# Side-chain variation in a minibinder modeled against a RidA family protein

The target was a RidA family protein from Pseudomonadota: MIQRFQVGKRLSEMAVYNGIAYLAGQVPEDDSLDMYGQTKQVLAEIDKWLAEAGTDKSRILMAQVFVANMIEFDDMNRAWDEWVAEGNSPPRAAIEAKLANPNWKVEIVVTAAI

The starting design was a 69-residue minibinder: MEEVDIEIDGVDARVFKEIDGNYQEYYVYFEDPQGEPKPMIFSFAKDMSREEAAAFFEMFVLQYLAMNS

Predicted starting complex, target first:
């Protein structure tokens, strides 16, 4: 059975199936923050959804990071490195992409085992 | 940063490897005749095997190509 969380018209924030949580892309709540601040907000939102699924960041299977500008990649990594689970860092891909809101500097998609 | 000989099925790209702290990082530069090269950057735990990393390469690259097709 697929369990869905915060089901909207266009998307759900998370789906759980076969012991795996699939999160929608998480974006910053406050788009006035710098890359470091926006990344911290996105990672906190990921923590919230993982907890809702009964898991945590140590069980992330993969992460996909979209940055609006690669010049700010090191600032994103600074927030990431402060947050990531020691000894359980997930495989991660990062790429530059034009995001749906021009003020969003970062968007992160993760999947996790429950 | 060292160029490595990694083939990604159906993709024309150059791959470079760097160790960054506890990560092994791979910079994948796709052929882009219209812009400055911007890599896809894969970060894995330093002890992840090359075979395991290659499986993630193909998955991420295929997703990238689908998003940009």
């Amino acid at each position: 059975m697929i369990q869905r969380f915060q089901v909207g018209k266009r998307l759900s924030e998370m789906a759980v199936y076969n012991g795996i949580a699939y999160l929608a892309g998480q974006v910053p709540e406050d788009d006035s923050l710098d890359m470091y601040g926006q990344t911290k907000q996105v990672l906190a939102e990921i923590d919230k959804w993982l907890a809702e699924a009964g898991t945590d960041k140590s069980r992330i299977l993969m992460a996909q990071v979209f940055v609006a500008n690669m010049i700010e990649f090191d600032d994103m990594n600074r927030a990431w490195d402060e947050w990531v689970a020691e000894g359980n860092s997930p495989p991660r891909a990062a790429i530059e992409a034009k995001l749906a809101n021009p003020n969003w500097k970062v968007e992160i998609v993760v999947t996790a085992a429950i | 940063m060292e160029e490595v000989d990694i083939e990604i099925d159906g993709v024309d790209a150059r791959v470079f490897k760097e160790i960054d702290g506890n990560y092994q990082e791979y910079y994948v530069y796709f052929e882009d005749p219209q812009g400055e090269p911007k890599p896809m950057i894969f970060s894995f735990a330093k002890d992840m095997s090359r075979e395991e990393a290659a499986a993630f390469f193909e998955m991420f690259v295929l997703q990238y190509l689908a998003m940009n097709s």

The site on the target comprised strand residues 61–64 and 92–96, helical residues F73, N77, W80 and D81, and loop residues M70, V84 and 89–91. All structures were computed, so every effect on binding described here is a prediction rather than a measurement. Mutations were made in the binder, and each mutant was compared with the working design, the best obtained up to that point.

## 1. F42V

F42 lay on the third strand of the starting design, which could not be placed reliably on the target. F42V outperformed it in silico by a wide margin and became the working design. Valine only grazed target R92 and A93, suggesting that it relieved crowding by the ring; β-branched residues also suit strands.

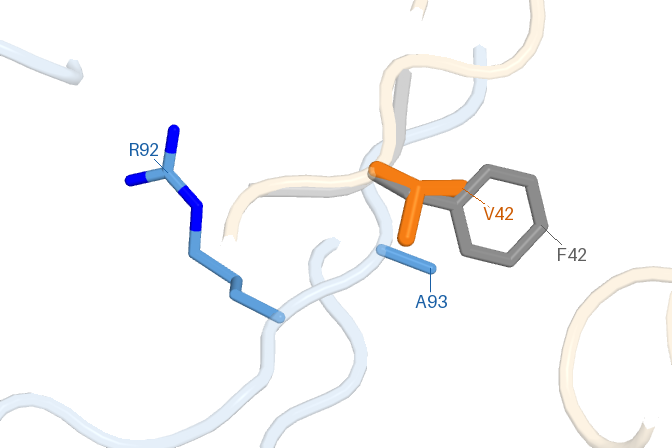
F42V beside target R92 and A93, with the old side chain gray, the new one orange and target residues blue. In every panel, a dashed line is a polar contact in that particular model; a bond that most other predictions lack is treated as absent in the text.

## 2. E25H/F60M/M67L

On the second strand, E25 brushed target R92. In the helix, F60 packed against target M62, P91, R92 and A93, and M67 against target F66. The calculation strongly disfavored this mutant. L67 kept its contact, H25 had no stable partner, and M60 exchanged target P91 and R92 for Q64. Binder Q63 gained a hydrogen bond to target Q64, while binder Y23 lost one to target D81. Narrower packing at position 60 may have contributed.

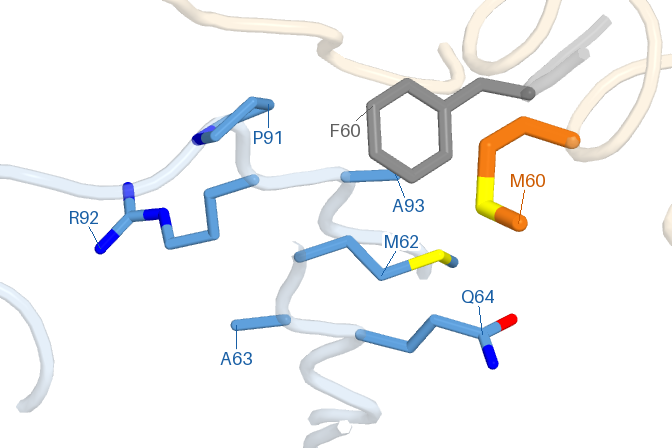
F60M among target M62, Q64, P91, R92 and A93.

## 3. A45L

A45, on the third strand, lightly touched target S89. Leucine was predicted to be damaging. It packed against that serine, but binder Y23 lost its bond to target D81, so the added bulk may have displaced this end of the interface.

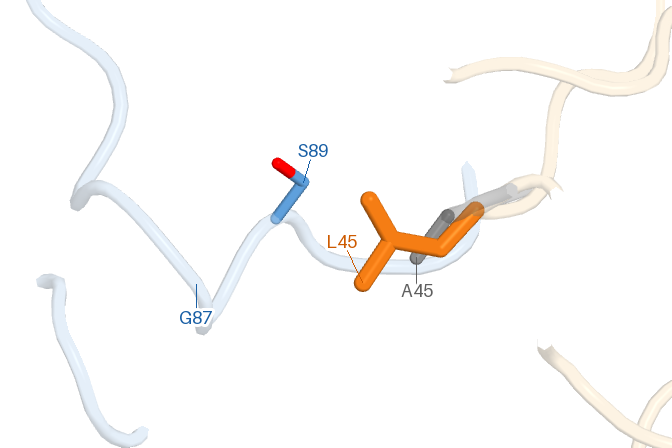
A45L near target G87 and S89.

## 4. K38R/P39L

Earlier on that strand, K38 packed and formed a salt bridge with target E96, while P39 grazed target M70 and A94. The pair was favored by the calculation and carried forward. R38 lost the salt bridge, merely brushing target I95 and E96, which L39 now also reached. Binder F30 gained packing on target I95, and binder M67 left target F66. Replacing proline, which lacks a backbone NH, may have regularized the strand.

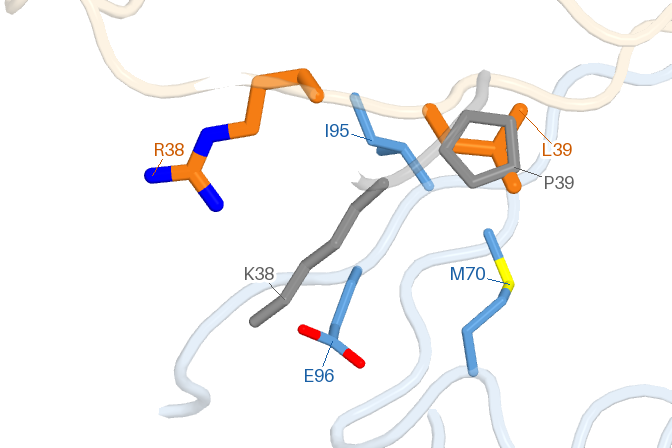
K38R/P39L with target M70, I95 and E96.

## 5. Y23M/A45L/Y64W

Y23, on the second strand, hydrogen-bonded to target D81; A45 skimmed target S89, and helical Y64 rested on target I95. This mutant underperformed severely in silico. M23 and L45 both packed on target S89, and W64 stayed on target I95, which binder F30 left. Losing the tyrosine hydroxyl probably compounded the cost of A45L.

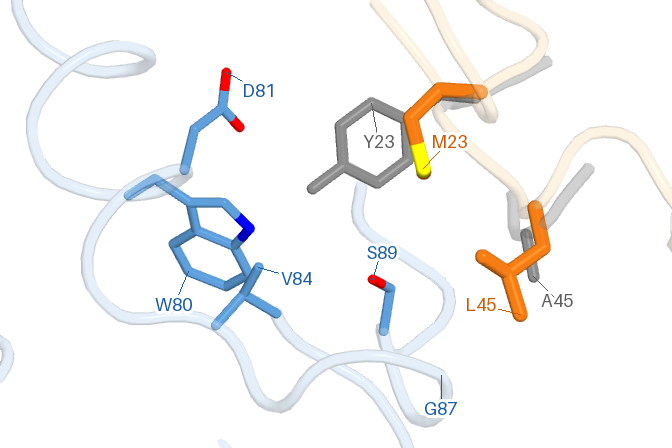
Y23M/A45L near target D81, V84 and S89.

## 6. F56I/F60M/Y64F

Along the helix, F56 packed on target P91, F60 on target M62, Q64 and residues 91–93, and Y64 on target I95. Changing all three was predicted to be highly damaging. Only the contact between position 60 and target Q64 disappeared, and binder R38 gained a hydrogen bond to the target E96 backbone. These small changes hardly explained the loss, although two broad rings had been removed.

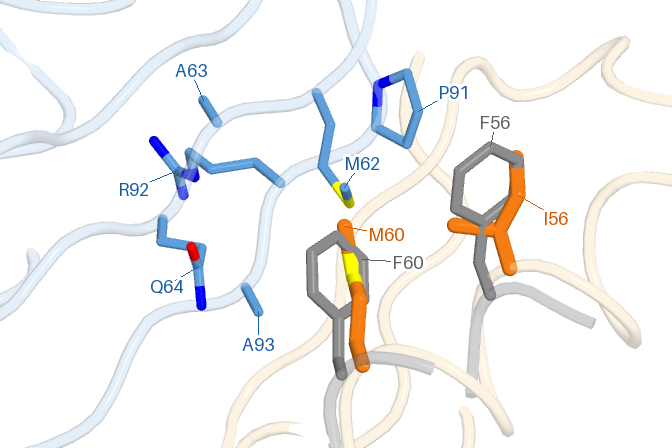
F56I/F60M facing target M62, Q64 and P91.

## 7. I41D/S43D/F56V

Third-strand residues I41 and S43 made backbone hydrogen bonds with target A94 and R92, respectively. I41 also packed against target M70 and F73, and F56 against target P91. The mutant was heavily disfavored by the calculation, and no reliable binding mode remained. Placing a charge against hydrophobic M70 and F73 was a plausible cause.

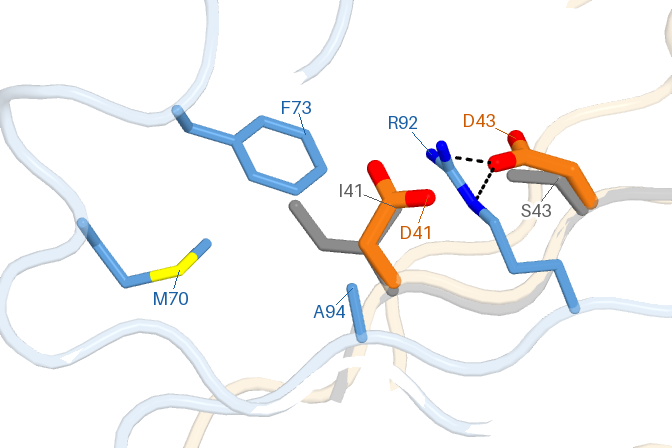
I41D/S43D with target M70, F73, R92 and A94.

## 8. V42I/Q63S/Y64W

V42 grazed target R92 and A93, helical Q63 brushed target Q64, and Y64 lay on target I95. The combination outperformed the working design in silico and replaced it. I42 now packed against target A93, while S63 and W64 kept their predecessors' contacts and binder F30 lost its packing on target I95. Isoleucine's extra carbon may have filled a small gap, though its contribution was not isolated.

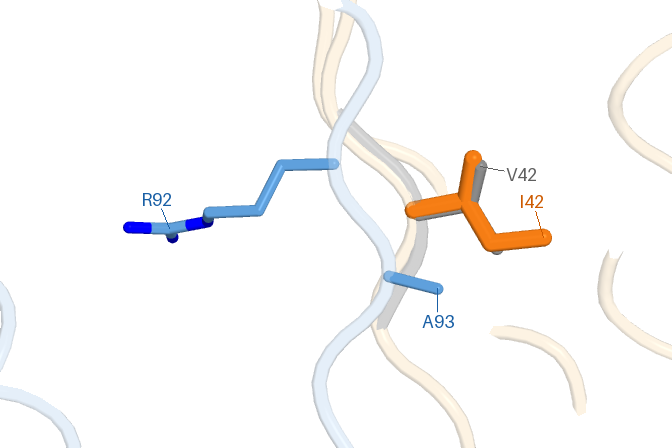
V42I against target R92 and A93.

## 9. Y23F/F30L/S43N

Y23 bonded to target D81, second-strand F30 skimmed target I95, and S43 paired with the target R92 backbone. These mutations were predicted to be damaging. N43 retained the pairing and added another hydrogen bond to that arginine, but neither F23 nor L30 held a steady contact. Since phenylalanine is tyrosine without its hydroxyl, the result was consistent with that group mattering.

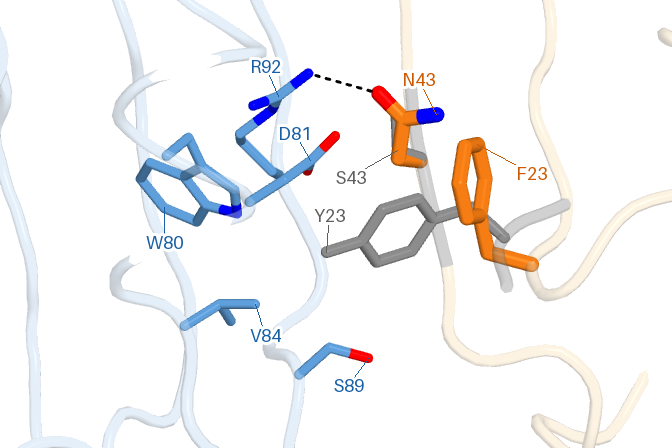
Y23F/S43N near target D81 and R92.

## 10. Y23N/S43A/W64T

Y23 and S43 again started with their bonds to target D81 and R92, and W64 covered target I95. In silico, the mutant underperformed markedly. A43 preserved the backbone bond, N23 made no lasting contact, and T64 hydrogen-bonded to target Q64 instead of packing on I95. Both smaller polar residues probably lacked the reach of the aromatics they replaced.

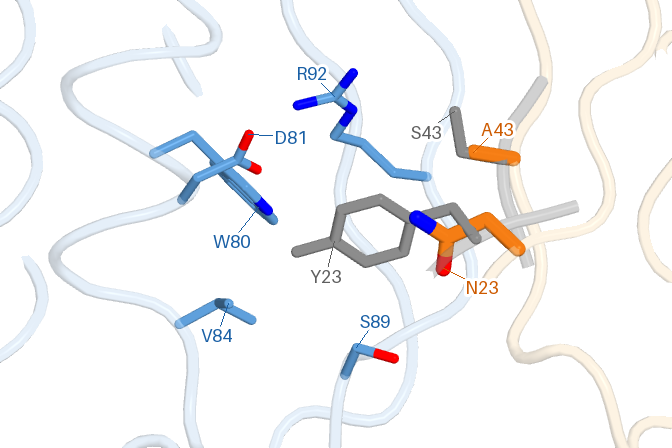
Y23N/S43A near target D81 and R92.

## 11. E25L/Y27L/F44R

On the second strand, E25 and Y27 lightly touched target F73, with E25 also reaching target R92; third-strand F44 packed on target P91. The calculation strongly disfavored the mutant and gave no dependable pose. Arginine may have suited the nonpolar proline poorly, particularly with the target's own R92 nearby.

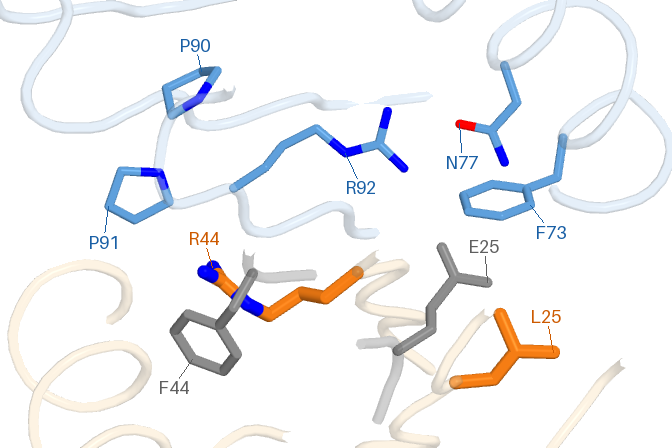
E25L/F44R with target F73, P91 and R92.

## 12. F60M/S63L

F60 spanned target M62, Q64 and residues 91–93, whereas S63 only brushed target Q64. The pair was predicted to be severely damaging. L63 added no packing, and M60 retained only target Q64 and A93. Binder F56 reached target R92, but binder Y23 lost its bond to target D81. Flexible methionine again appeared a poor substitute for the ring.

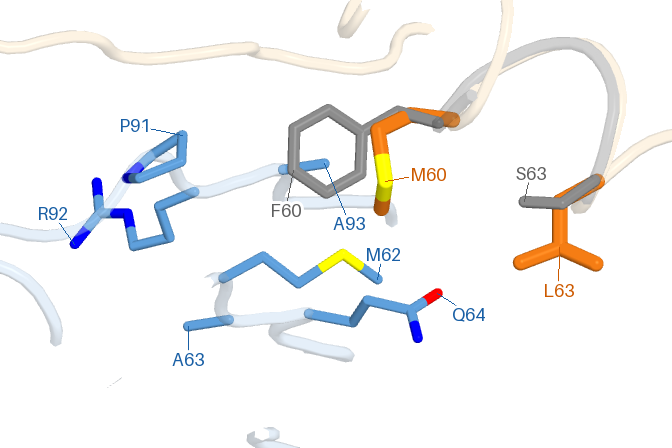
F60M/S63L opposite target M62, Q64 and A93.

## 13. S43D/W64Y

S43 bonded to the target R92 backbone, and W64 packed on target I95. These mutations were predicted to be tolerated, with essentially no change, and the working design was retained. Both contacts survived, and D43 added a salt bridge to target R92. Unless the two effects canceled, either aromatic served at position 64, and the collapse of mutant 7 more likely reflected I41D or F56V.

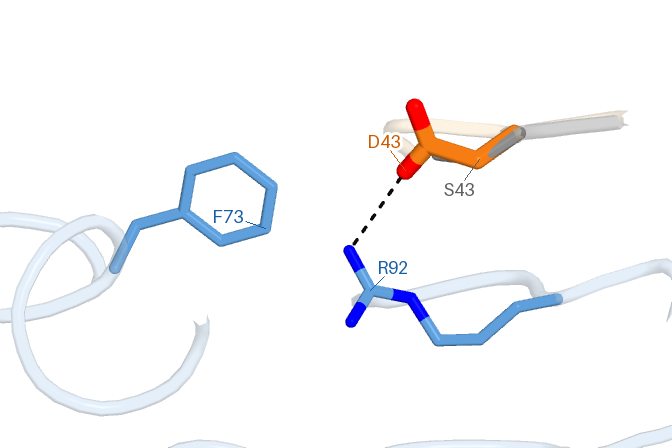
S43D beside target F73 and R92.

## 14. R38Y/I42W/M48Y

R38 hydrogen-bonded to the target E96 backbone, I42 packed on target A93, and loop residue M48 on target P91. The mutant underperformed drastically in silico and could not be positioned with confidence. Tryptophan may have overfilled position 42, as the original phenylalanine apparently had.

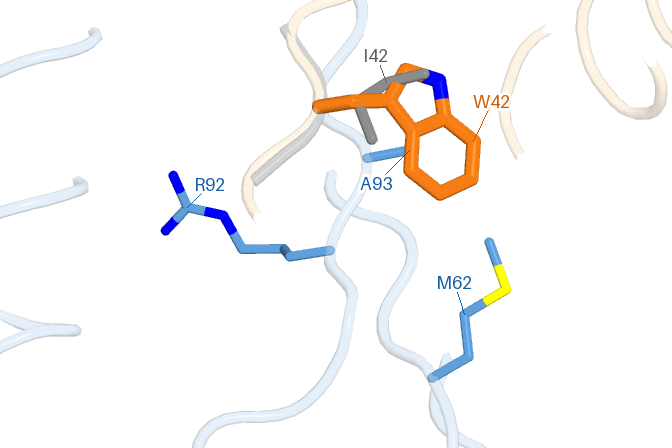
I42W with target M62, R92 and A93.

## 15. F56I/F60M/W64F

F56 lay on target P91, F60 on the patch from target M62 to A93 described for mutant 12, and W64 on target I95. This set was sharply disfavored by the calculation. As in mutant 6, the contacts persisted except that between position 60 and target Q64, leaving the size of the loss largely unexplained.

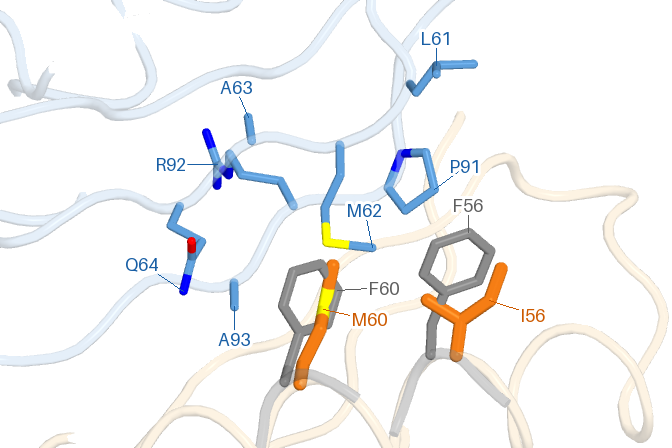
F56I/F60M facing target M62, Q64 and P91.

## 16. D9E/E25Y/F56W

Loop residue D9 had no steady target contact, E25 grazed target F73 and R92, and F56 packed on target P91. The combination was predicted to be advantageous and became the working design. E9 remained without a partner, Y25 packed against target F73, and W56 covered both target P91 and M62, from which binder M59 withdrew. Either aromatic, or both, may have helped by burying more hydrophobic surface.

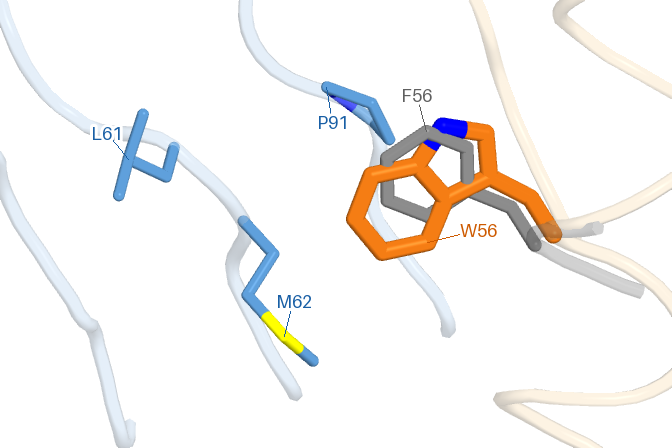
F56W against target L61, M62 and P91.

## 17. E36R/I42V

On the third strand, E36 had no stable partner and I42 packed on target A93. The calculation disfavored this pair. R36 likewise found no partner, V42 merely brushed target R92 and A93, and binder M59 regained target M62. Together with mutant 8, this suggested that isoleucine fitted better than valine, although the charge reversal could also have contributed.

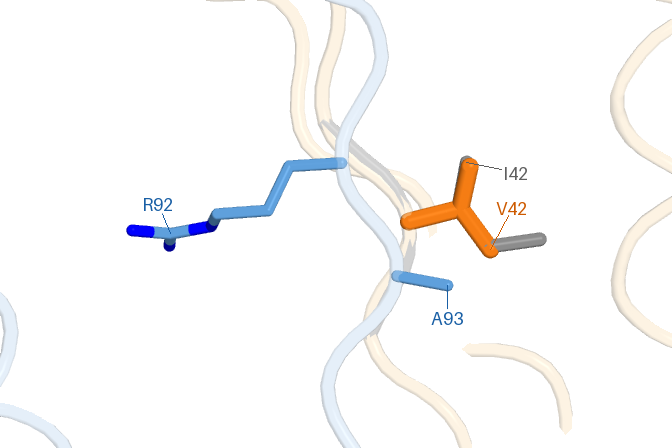
I42V beside target R92 and A93.

## 18. Y25Q/I41F/S43K

Y25 packed on target F73, I41 on target M70 and F73, and the backbones of I41 and S43 bonded to target A94 and R92. The mutations were predicted to be highly damaging, leaving no credible pose. Lost aromatic packing, crowding by F41 and repulsion between K43 and target R92 were all possible causes.

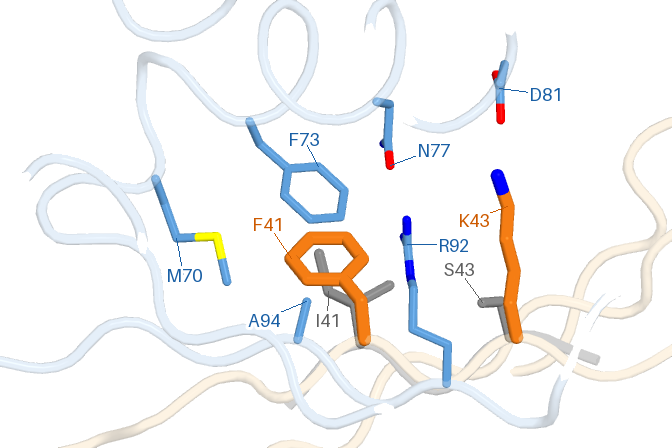
I41F/S43K with target M70, F73, R92 and A94.

## What the predictions favor

Mutant 16 was the best design overall, far outperforming the start in silico with a confidently predicted interface. It carried D9E/E25Y/K38R/P39L/F42I/F56W/Q63S/Y64W: MEEVDIEIEGVDARVFKEIDGNYQYYYVYFEDPQGEPRLMIISFAKDMSREEAAAWFEMFVLSWLAMNS

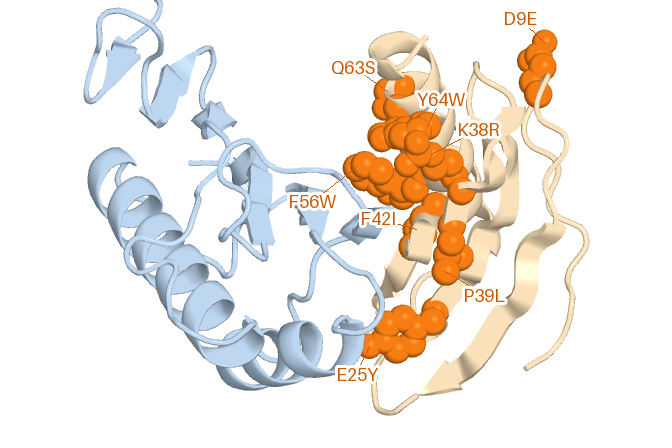
The final complex, with the target pale blue, the binder pale orange and side chains that differ from the start as orange spheres.

The predictions favored a binder strand paired with target R92 and A94 through the backbones of positions 43 and 41. Its side chains were mostly hydrophobic: M40 on target A93 and I95, I41 on target M70 and F73, and F44 on target P91. Position 42, over target A93, appeared to need a β-branched residue, preferably isoleucine, while position 43 accepted serine or aspartate.

Around this strand, the calculation favored aromatics: Y23 bonding to target D81, Y25 on target F73, W56 on target M62 and P91, F60 across target M62, Q64 and residues 91–93, and tryptophan or tyrosine at 64 on target I95.

The predictions argued against rings at 42, leucine at 45, methionine at 60, smaller aliphatic residues at 56, charges at 41 or 44, and losing the hydroxyl of Y23. Of these, only the effects at 42 and 45 were seen in single mutants; the rest were inferred from combinations.